# Tuning a nanobody against a nucleotidyltransferase domain

Our target is a nucleotidyltransferase domain-containing protein from Bacillota. The site we are looking at combines a helical surface with a neighbouring strand and nearby loops.

Here is the target sequence: MLGVESIKDQNILELLSKIQEELLKLFGNKLKNTILYGSYARLENTSDSDIDIMVLVDEENRDLRQYEDRITDIMVDLSLEYDVVVSIISESYEVYKGHSDILPFFNNVKKEGVTLYG

And here is our starting nanobody: QVQLVETGGGLVQPGGSLRLSCTASGYTFDKLPMNWVRQAPGKGLEWLSGIFPSSDTGYYVDSVKGRFTISRDNAKNTLYLQMNSLQPDDTAVYFCARSPLIGASELGAAYWGQGTQVTVSS

In silico complex, binder last:
């Protein structure tokens, strides 16, 4: 299991902390987990790699729509500030928990992801 | 070399107050979150509070909300924890920790202080 301490790039560590700060402001106590996945979580990243984030929220999927514009603002603002593409997807915590052994994408996140919050 | 040094611990009666300080050297204190963590006798580490570098807003574990206040003075490279209404179960060694994380089940901190003892006893 890789942890965040394996990431040595200070620019990326600062970016991860800023992402988490914005997500806590956005979701408050509904924020259950923040998970880094993809090439950074596997330590296979290059200088062109995206930062891939999954956010698990105590909301039903249909209600997550209300956050889409604000999540987009976070992604755009931080991508510009840090010159790295930031991809944030939100998912219902209960849906993820119920399907993480079944759906290939959720299973990959469960196996490879680095928990940043929760 | 990054070093974190905690001070301000001691013996206090129940209901009393202490202010802990954590002074950093060897890095830019204003770039990553800082955290307070404690370890009670015979227990594991417990995350208490964290603060992001660009904000005065602290985050807290429920058991200390309203009693503890985290603050940061980036010009002095110093982190503080004001602890009020202390009770015997607050007895622990208190550590500051630098991490990109706040409130995670595992901080992954690369740098920890040596700790300062807080004892709450009548």
């Amino acid at each position: 299991m890789l942890g965040v301490e394996s990431i040595k790039d200070q620019n990326i560590l600062e970016l991860l902390s800023k992402i988490q700060e914005e997500l806590l402001k956005l979701f408050g106590n509904k924020l259950k987990n923040t998970i880094l996945y993809g090439s950074y979580a596997r330590l296979e990243n290059t200088s062109d790699s995206d930062i891939d984030i999954m956010v698990l929220v105590d909301e039903e999927n249909r209600d997550l729509r209300q956050y889409e514009d604000r999540i987009t603002d976070i992604m755009v603002d931080l991508s510009l500030e840090y010159d790295v593409v930031v991809s944030i997807i939100s998912e219902s915590y209960e849906v993820y928990k119920g399907h993480s052994d079944i759906l290939p994408f959720f299973n990959n996140v469960k196996k490879e992801g680095v928990t940043l919050y929760g | 070399q990054v070093q974190l040094v905690e001070t301000g611990g001691g013996l206090v009666q129940p209901g009393g107050s202490l202010r802990l300080s954590c002074t950093a050297s060897g890095y830019t204190f204003d770039k990553l979150p800082m955290n307070w963590v404690r370890q009670a006798p015979g227990k594991g580490l417990e995350w208490l509070s964290g603060i992001f570098p660009s904000s005065d807003t602290g985050y807290y574990v429920d058991s200390v909300k309203g009693r503890f206040t985290i603050s940061r003075d980036n010009a002095k490279n110093t982190l503080y924890l004001q602890m009020n209404s202390l009770q015997p179960d607050d007895t622990a060694v208190y550590f500051c920790a630098r991490s990109p994380l706040i409130g995670a089940s595992e901080l992954g901190a690369a740098y920890w202080g040596q700790g300062t003892q807080v004892t709450v006893s009548s």

Numbering runs sequentially along each chain, with no antibody scheme applied. Every structure is a computed model, and every effect on binding is a prediction from those models.

At the start, the nanobody's CDR1 rests Leu32 on target Leu13 and Glu14, and Pro33 on target Ser17. In CDR2, Phe52 covers target Gln20, Glu21 and Leu24, and Tyr59 also meets that leucine. In CDR3, Pro100 touches target Val4 and Leu13, Leu101 touches target Val4 and Leu116, and Ala104 also reaches target Leu116.

Each design mutates the best nanobody so far, the incumbent, and is compared with it.

## 1. P33S

We begin in CDR1 with P33S, which is predicted to weaken binding. Proline sits against target Ser17, whereas the serine version cannot be placed reliably. The ring may supply packing or loop stiffness that serine lacks, and we keep it.

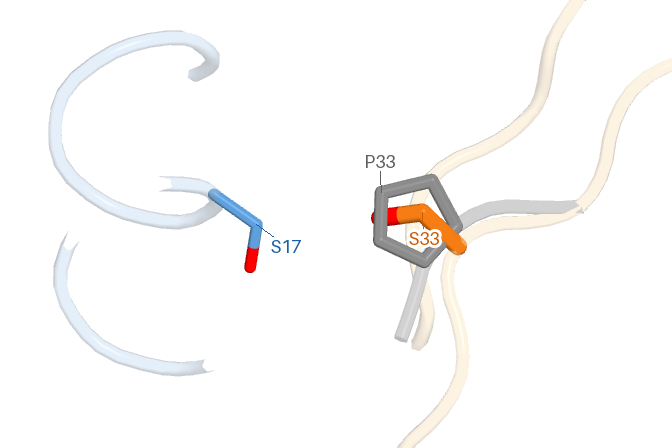
P33S laid onto the earlier pose beside target Ser17, with the old side chain gray, the new one orange and the target blue. Throughout, dashed lines are the polar contacts of just the one model drawn; the text counts only contacts that most of the models share.

## 2. Y59M

Y59M, in CDR2, is predicted to be very harmful. Tyrosine lies against target Leu24, and with methionine no convincing complex emerges. Perhaps a flexible chain is a poor substitute for a flat ring here.

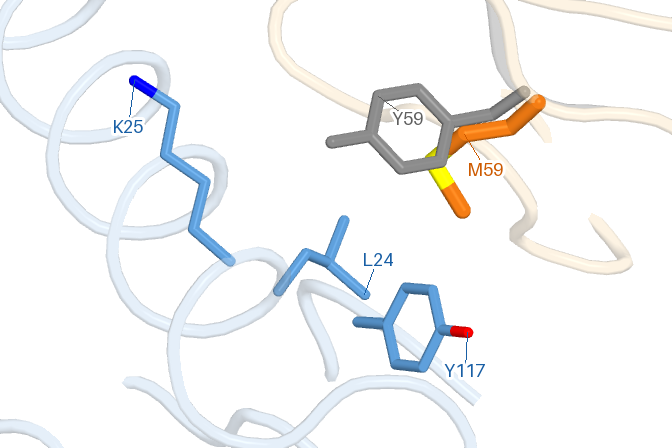
Y59M with target Leu24, Lys25 and Tyr117.

## 3. L32F and P100Y

Now we pair L32F in CDR1 with P100Y in CDR3, and together they are predicted to strengthen binding. Phe32 has no stable contact, while Tyr100 takes over the packing Leu32 made on target Leu13 and Glu14. It gives up proline's contact with target Val4 and adds a backbone hydrogen bond to target Ser17.

Notice the neighbours, too. Binder Leu101 gains target Leu16 and Gln20, the backbone of binder Ile102 bonds to that glutamine, and binder Pro33 eases off target Ser17. CDR3 seems better seated on the helix, though we cannot credit either mutation alone. The pair becomes our incumbent.

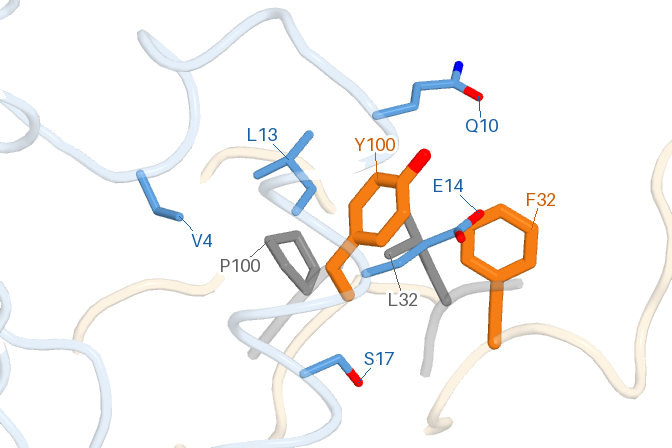
L32F and P100Y with target Val4, Gln10, Leu13, Glu14 and Ser17.

## 4. F52Y

F52Y adds a hydroxyl in CDR2 and is predicted to weaken binding sharply. The ring still covers target Gln20, Glu21 and Leu24, and binder Ser54 gains a backbone hydrogen bond to that glutamate. But binder Leu101 loses target Leu16, and binder Ile102 loses both its bond to target Gln20 and its packing on target Leu24. The cost appears to fall on CDR3, so phenylalanine stays.

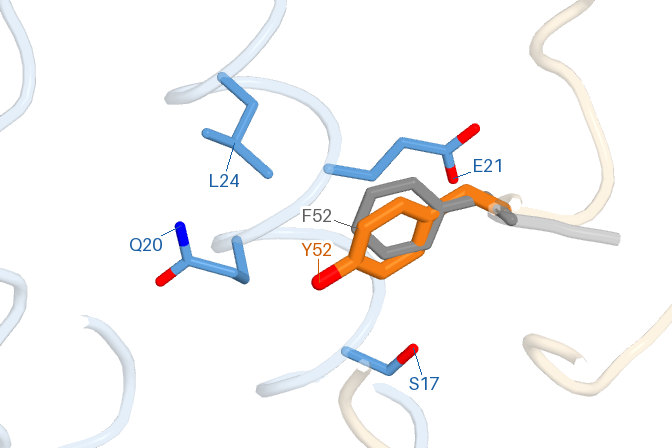
F52Y with target Ser17, Gln20, Glu21 and Leu24.

## 5. I102M

In CDR3, I102M is predicted to be very harmful. Isoleucine leans on target Leu24 while its backbone bonds to target Gln20; methionine yields no dependable pose. Branching near the backbone may help hold this loop in shape.

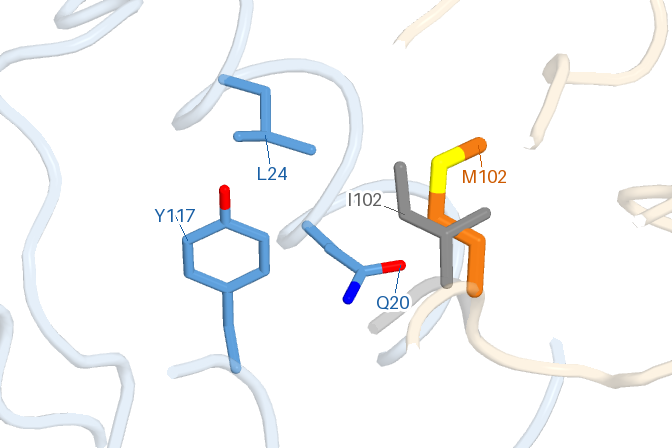
I102M with target Gln20, Leu24 and Tyr117.

## 6. P33Y

Back in CDR1, P33Y is predicted to weaken binding greatly. By now the proline only grazes target Ser17, yet tyrosine leaves the placement uncertain. With both a small and a large replacement faring poorly, we might suspect that proline shapes the loop.

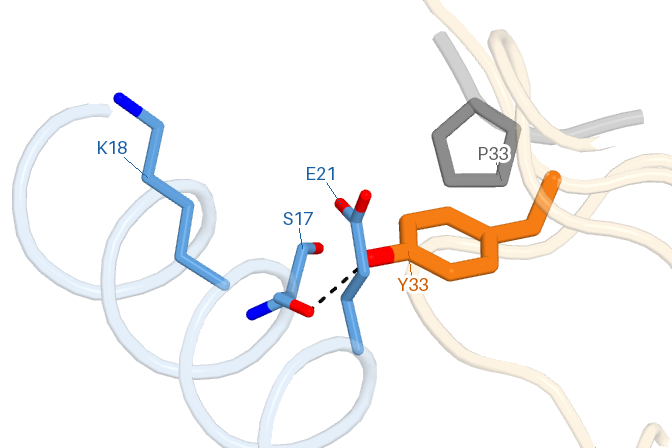
P33Y with target Ser17, Lys18 and Glu21.

## 7. S55E and I102M

Combining S55E in CDR2 with I102M in CDR3 is predicted to be very harmful. In the incumbent, Ser55 brushes target Glu21, and Ile102 engages target Gln20 and Leu24. The variant has no trustworthy pose. Two glutamates could repel, but I102M fares badly alone, so the role of S55E is unresolved.

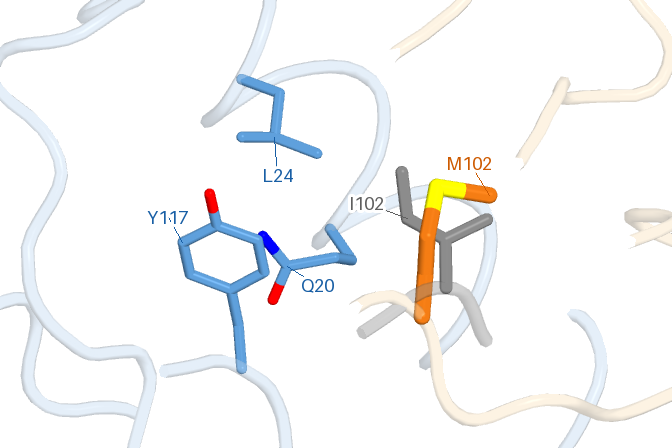
The I102M mutation of this pair, with target Gln20, Leu24 and Tyr117.

## 8. L101I

L101I moves a branch point in CDR3 and is predicted to be harmless, with no clear gain. Isoleucine keeps target Val4, Gln20 and Leu116 and misses target Leu16, suggesting that this one contact is dispensable. The incumbent retains leucine.

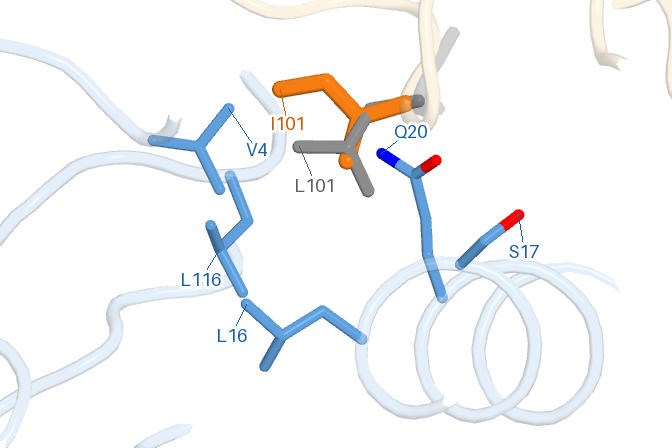
L101I with target Val4, Leu16, Ser17, Gln20 and Leu116.

## 9. Y59Q

What about Y59Q in CDR2? It is predicted to weaken binding. Glutamine still touches target Leu24 and adds a hydrogen bond to target Tyr117. Binder Lys31 gains a salt bridge with target Glu14, and binder Ser54 a backbone bond to target Glu21.

Yet binder Leu101 and Ile102 lose the same contacts as with F52Y. New polar interactions apparently do not make up for a less well seated CDR3, and we stay with tyrosine.

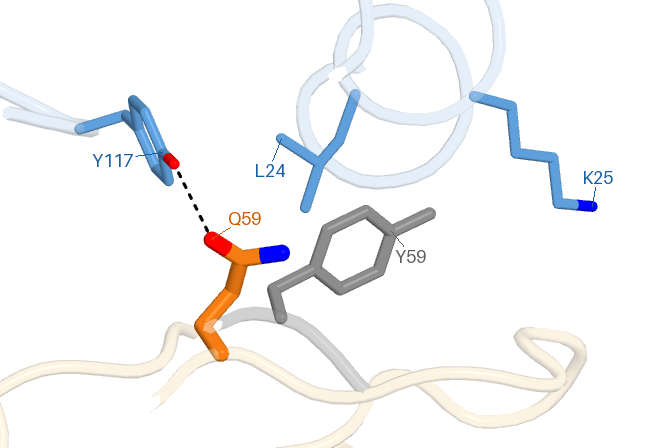
Y59Q with target Leu24, Lys25 and Tyr117.

## 10. A109S

A109S, late in CDR3, is predicted to leave binding about the same. Either residue rests on target Glu5. Binder Ser105 gains hydrogen bonds to the backbone of target Thr115 and Leu116, binder Leu101 picks up target Ser17, and binder Glu106 no longer sits near the like-charged target Glu5. Meanwhile, binder Tyr100 loses target Glu14. These changes may offset one another, and we keep alanine.

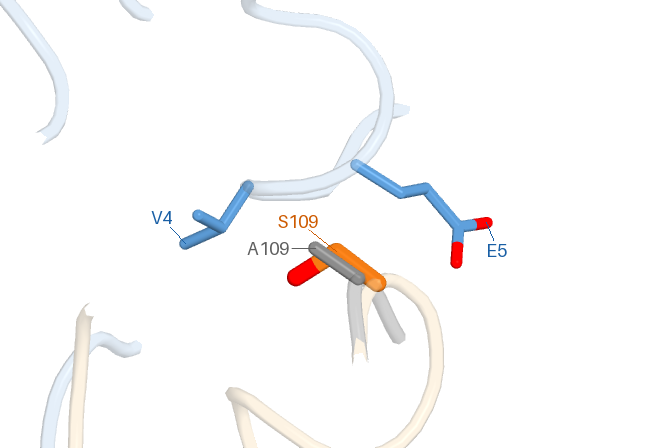
A109S with target Val4 and Glu5.

## 11. F52R and L101N

F52R in CDR2 and L101N in CDR3 are together predicted to weaken binding severely. The original side chains span target Val4, Leu16, Gln20, Glu21, Leu24 and Leu116, and their replacements give no reliable complex. Charged and polar groups probably suit this largely greasy surface poorly, although we cannot divide the blame.

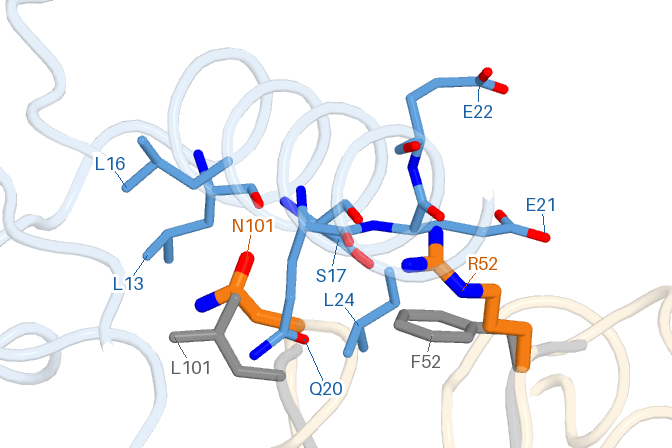
F52R and L101N laid onto the earlier pose, with target residues including Leu16, Gln20, Glu21 and Leu24.

## 12. S105P

S105P, in the middle of CDR3, is predicted to be helpful. Neither residue holds a steady contact with the target. The like-charge approach between binder Glu106 and target Glu5 disappears, but that also happens with A109S, to no net benefit. So the contacts do not settle the explanation; proline may stabilize a useful bend. We carry it forward.

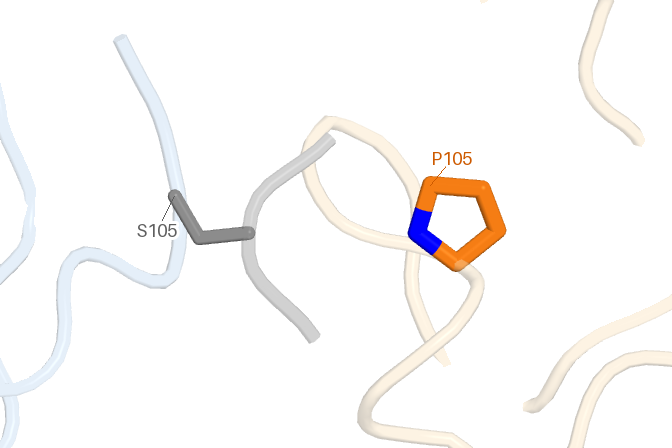
S105P with the old binder laid onto the new pose and no target residue near enough to draw.

## 13. L107N

Further along CDR3, L107N is predicted to strengthen binding. Leucine touches target Val4, whereas asparagine lies against target Val114 and hydrogen-bonds to the backbone of target Thr115. Binder Ala104 gains packing on that threonine too. A short amide is well suited to exposed backbone groups, and here it plausibly fastens the loop to the strand. Asn107 joins the incumbent.

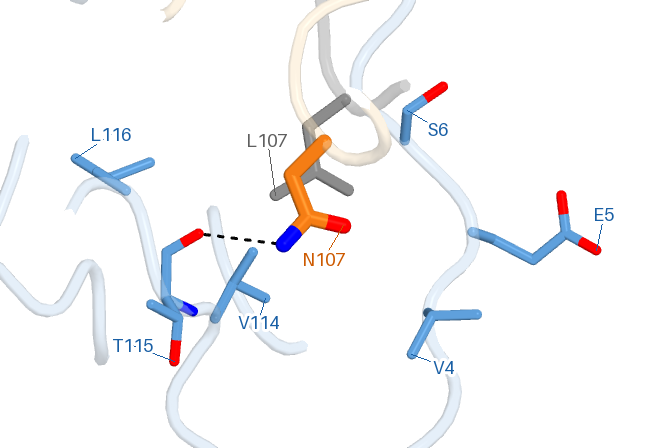
L107N with target Val4, Glu5, Ser6, Val114, Thr115 and Leu116.

## 14. N107W

At the same position, N107W is predicted to be very harmful. Tryptophan gives up both of asparagine's strand contacts and finds no lasting partner. Binder Ala104 leaves target Thr115 and Leu116, and binder Ile102 leaves target Tyr117, although binder Leu101 gains target Val4. The bulky ring seems to loosen the loop from the strand, so asparagine remains.

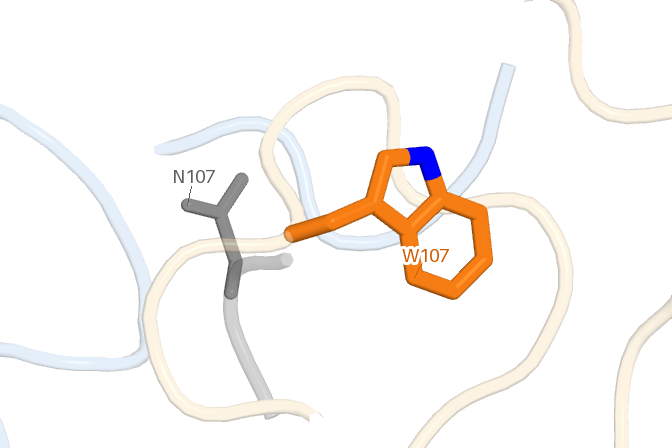
N107W with the old binder laid onto the new pose and no target residue within drawing range.

## 15. E106H

Next door, E106H is predicted to weaken binding greatly. Glutamate only skims target Ser6, and histidine only skims target Glu5, which explains little. Binder Leu101 gains target Val4, and binder Asn107 bonds to the backbone of target Leu116. However, binder Ile102 and Ala104 lose the same strand contacts as with N107W, suggesting an indirect effect on loop shape. We keep glutamate.

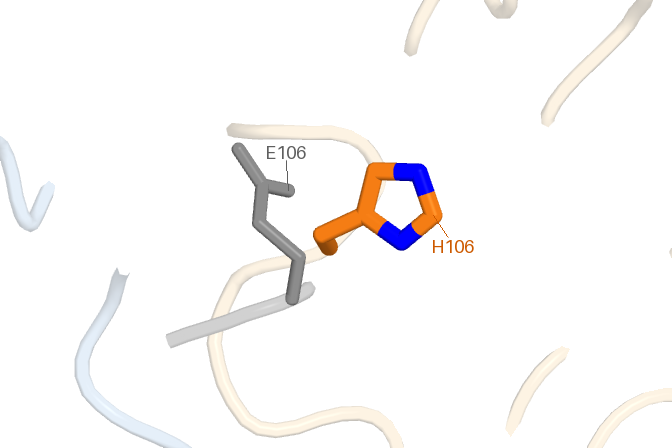
E106H, with no target residue close enough to show.

## 16. Y100P and I102L

Two CDR3 mutations, Y100P and I102L, are jointly predicted to be very harmful. The incumbent's residues make backbone bonds to target Ser17 and Gln20 and cover target Leu13, Glu14, Leu24 and Tyr117. The variant cannot be positioned with confidence, perhaps because two anchors change at once.

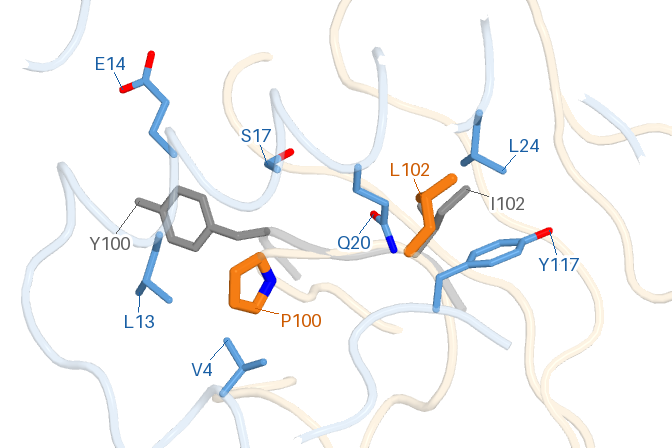
Y100P and I102L with target residues including Leu13, Glu14, Ser17, Gln20, Leu24 and Tyr117.

## 17. Y100P

On its own, Y100P is predicted to weaken binding sharply. Proline keeps target Leu13 and the backbone bond to target Ser17, but loses target Glu14, and the pose shifts. Binder Leu101 gains target Val4 and Ser17, while binder Ile102, Ala104 and Asn107 lose packing on target Tyr117, Leu116 and Val114, respectively. This isolates the tyrosine, which appears to help position the whole loop, and we retain it.

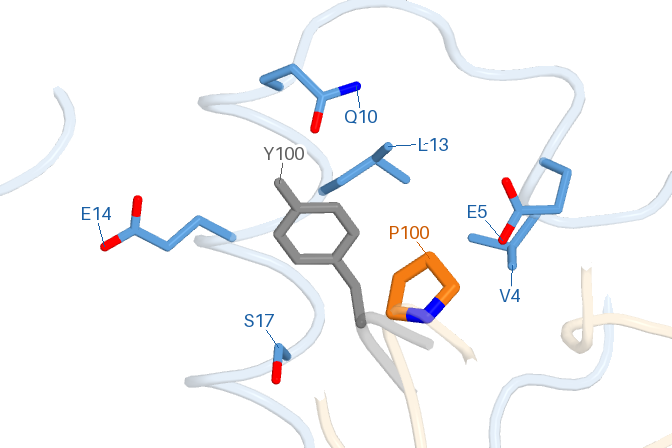
Y100P with target Val4, Glu5, Gln10, Leu13, Glu14 and Ser17.

## What this target wants

Our best design carries L32F, P100Y, S105P and L107N. It has a confidently modelled interface, and the mutations together are predicted to strengthen binding greatly over the start.

Here is its sequence: QVQLVETGGGLVQPGGSLRLSCTASGYTFDKFPMNWVRQAPGKGLEWLSGIFPSSDTGYYVDSVKGRFTISRDNAKNTLYLQMNSLQPDDTAVYFCARSYLIGAPENGAAYWGQGTQVTVSS

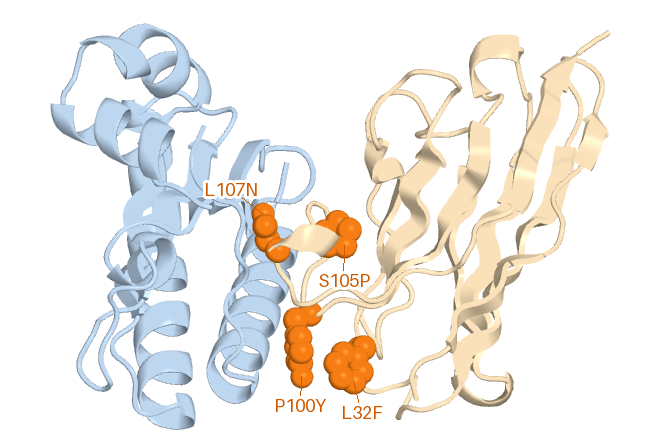
The whole final complex, with the target pale blue, the binder pale orange and the side chains changed from the start as orange spheres.

The predictions favor a binder that holds helix and strand together. On the helix, they favor aromatic rings: Tyr100 on target Leu13 and Glu14, Phe52 across target Gln20, Glu21 and Leu24, and Tyr59 on that same leucine. Branched hydrophobic residues bridge to the strand, with leucine or isoleucine at binder position 101 and isoleucine at 102. Along the strand, they favor the binder's small Ala104 and hydrogen-bonding Asn107.

They also favor keeping binder Pro33, Pro105 and Glu106, despite little direct contact. They argue against a hydroxyl on Phe52, losing the ring at 59, proline at 100, methionine at 102 and tryptophan at 107. Above all, they disfavor extra contacts that come at the expense of CDR3's fit against helix and strand.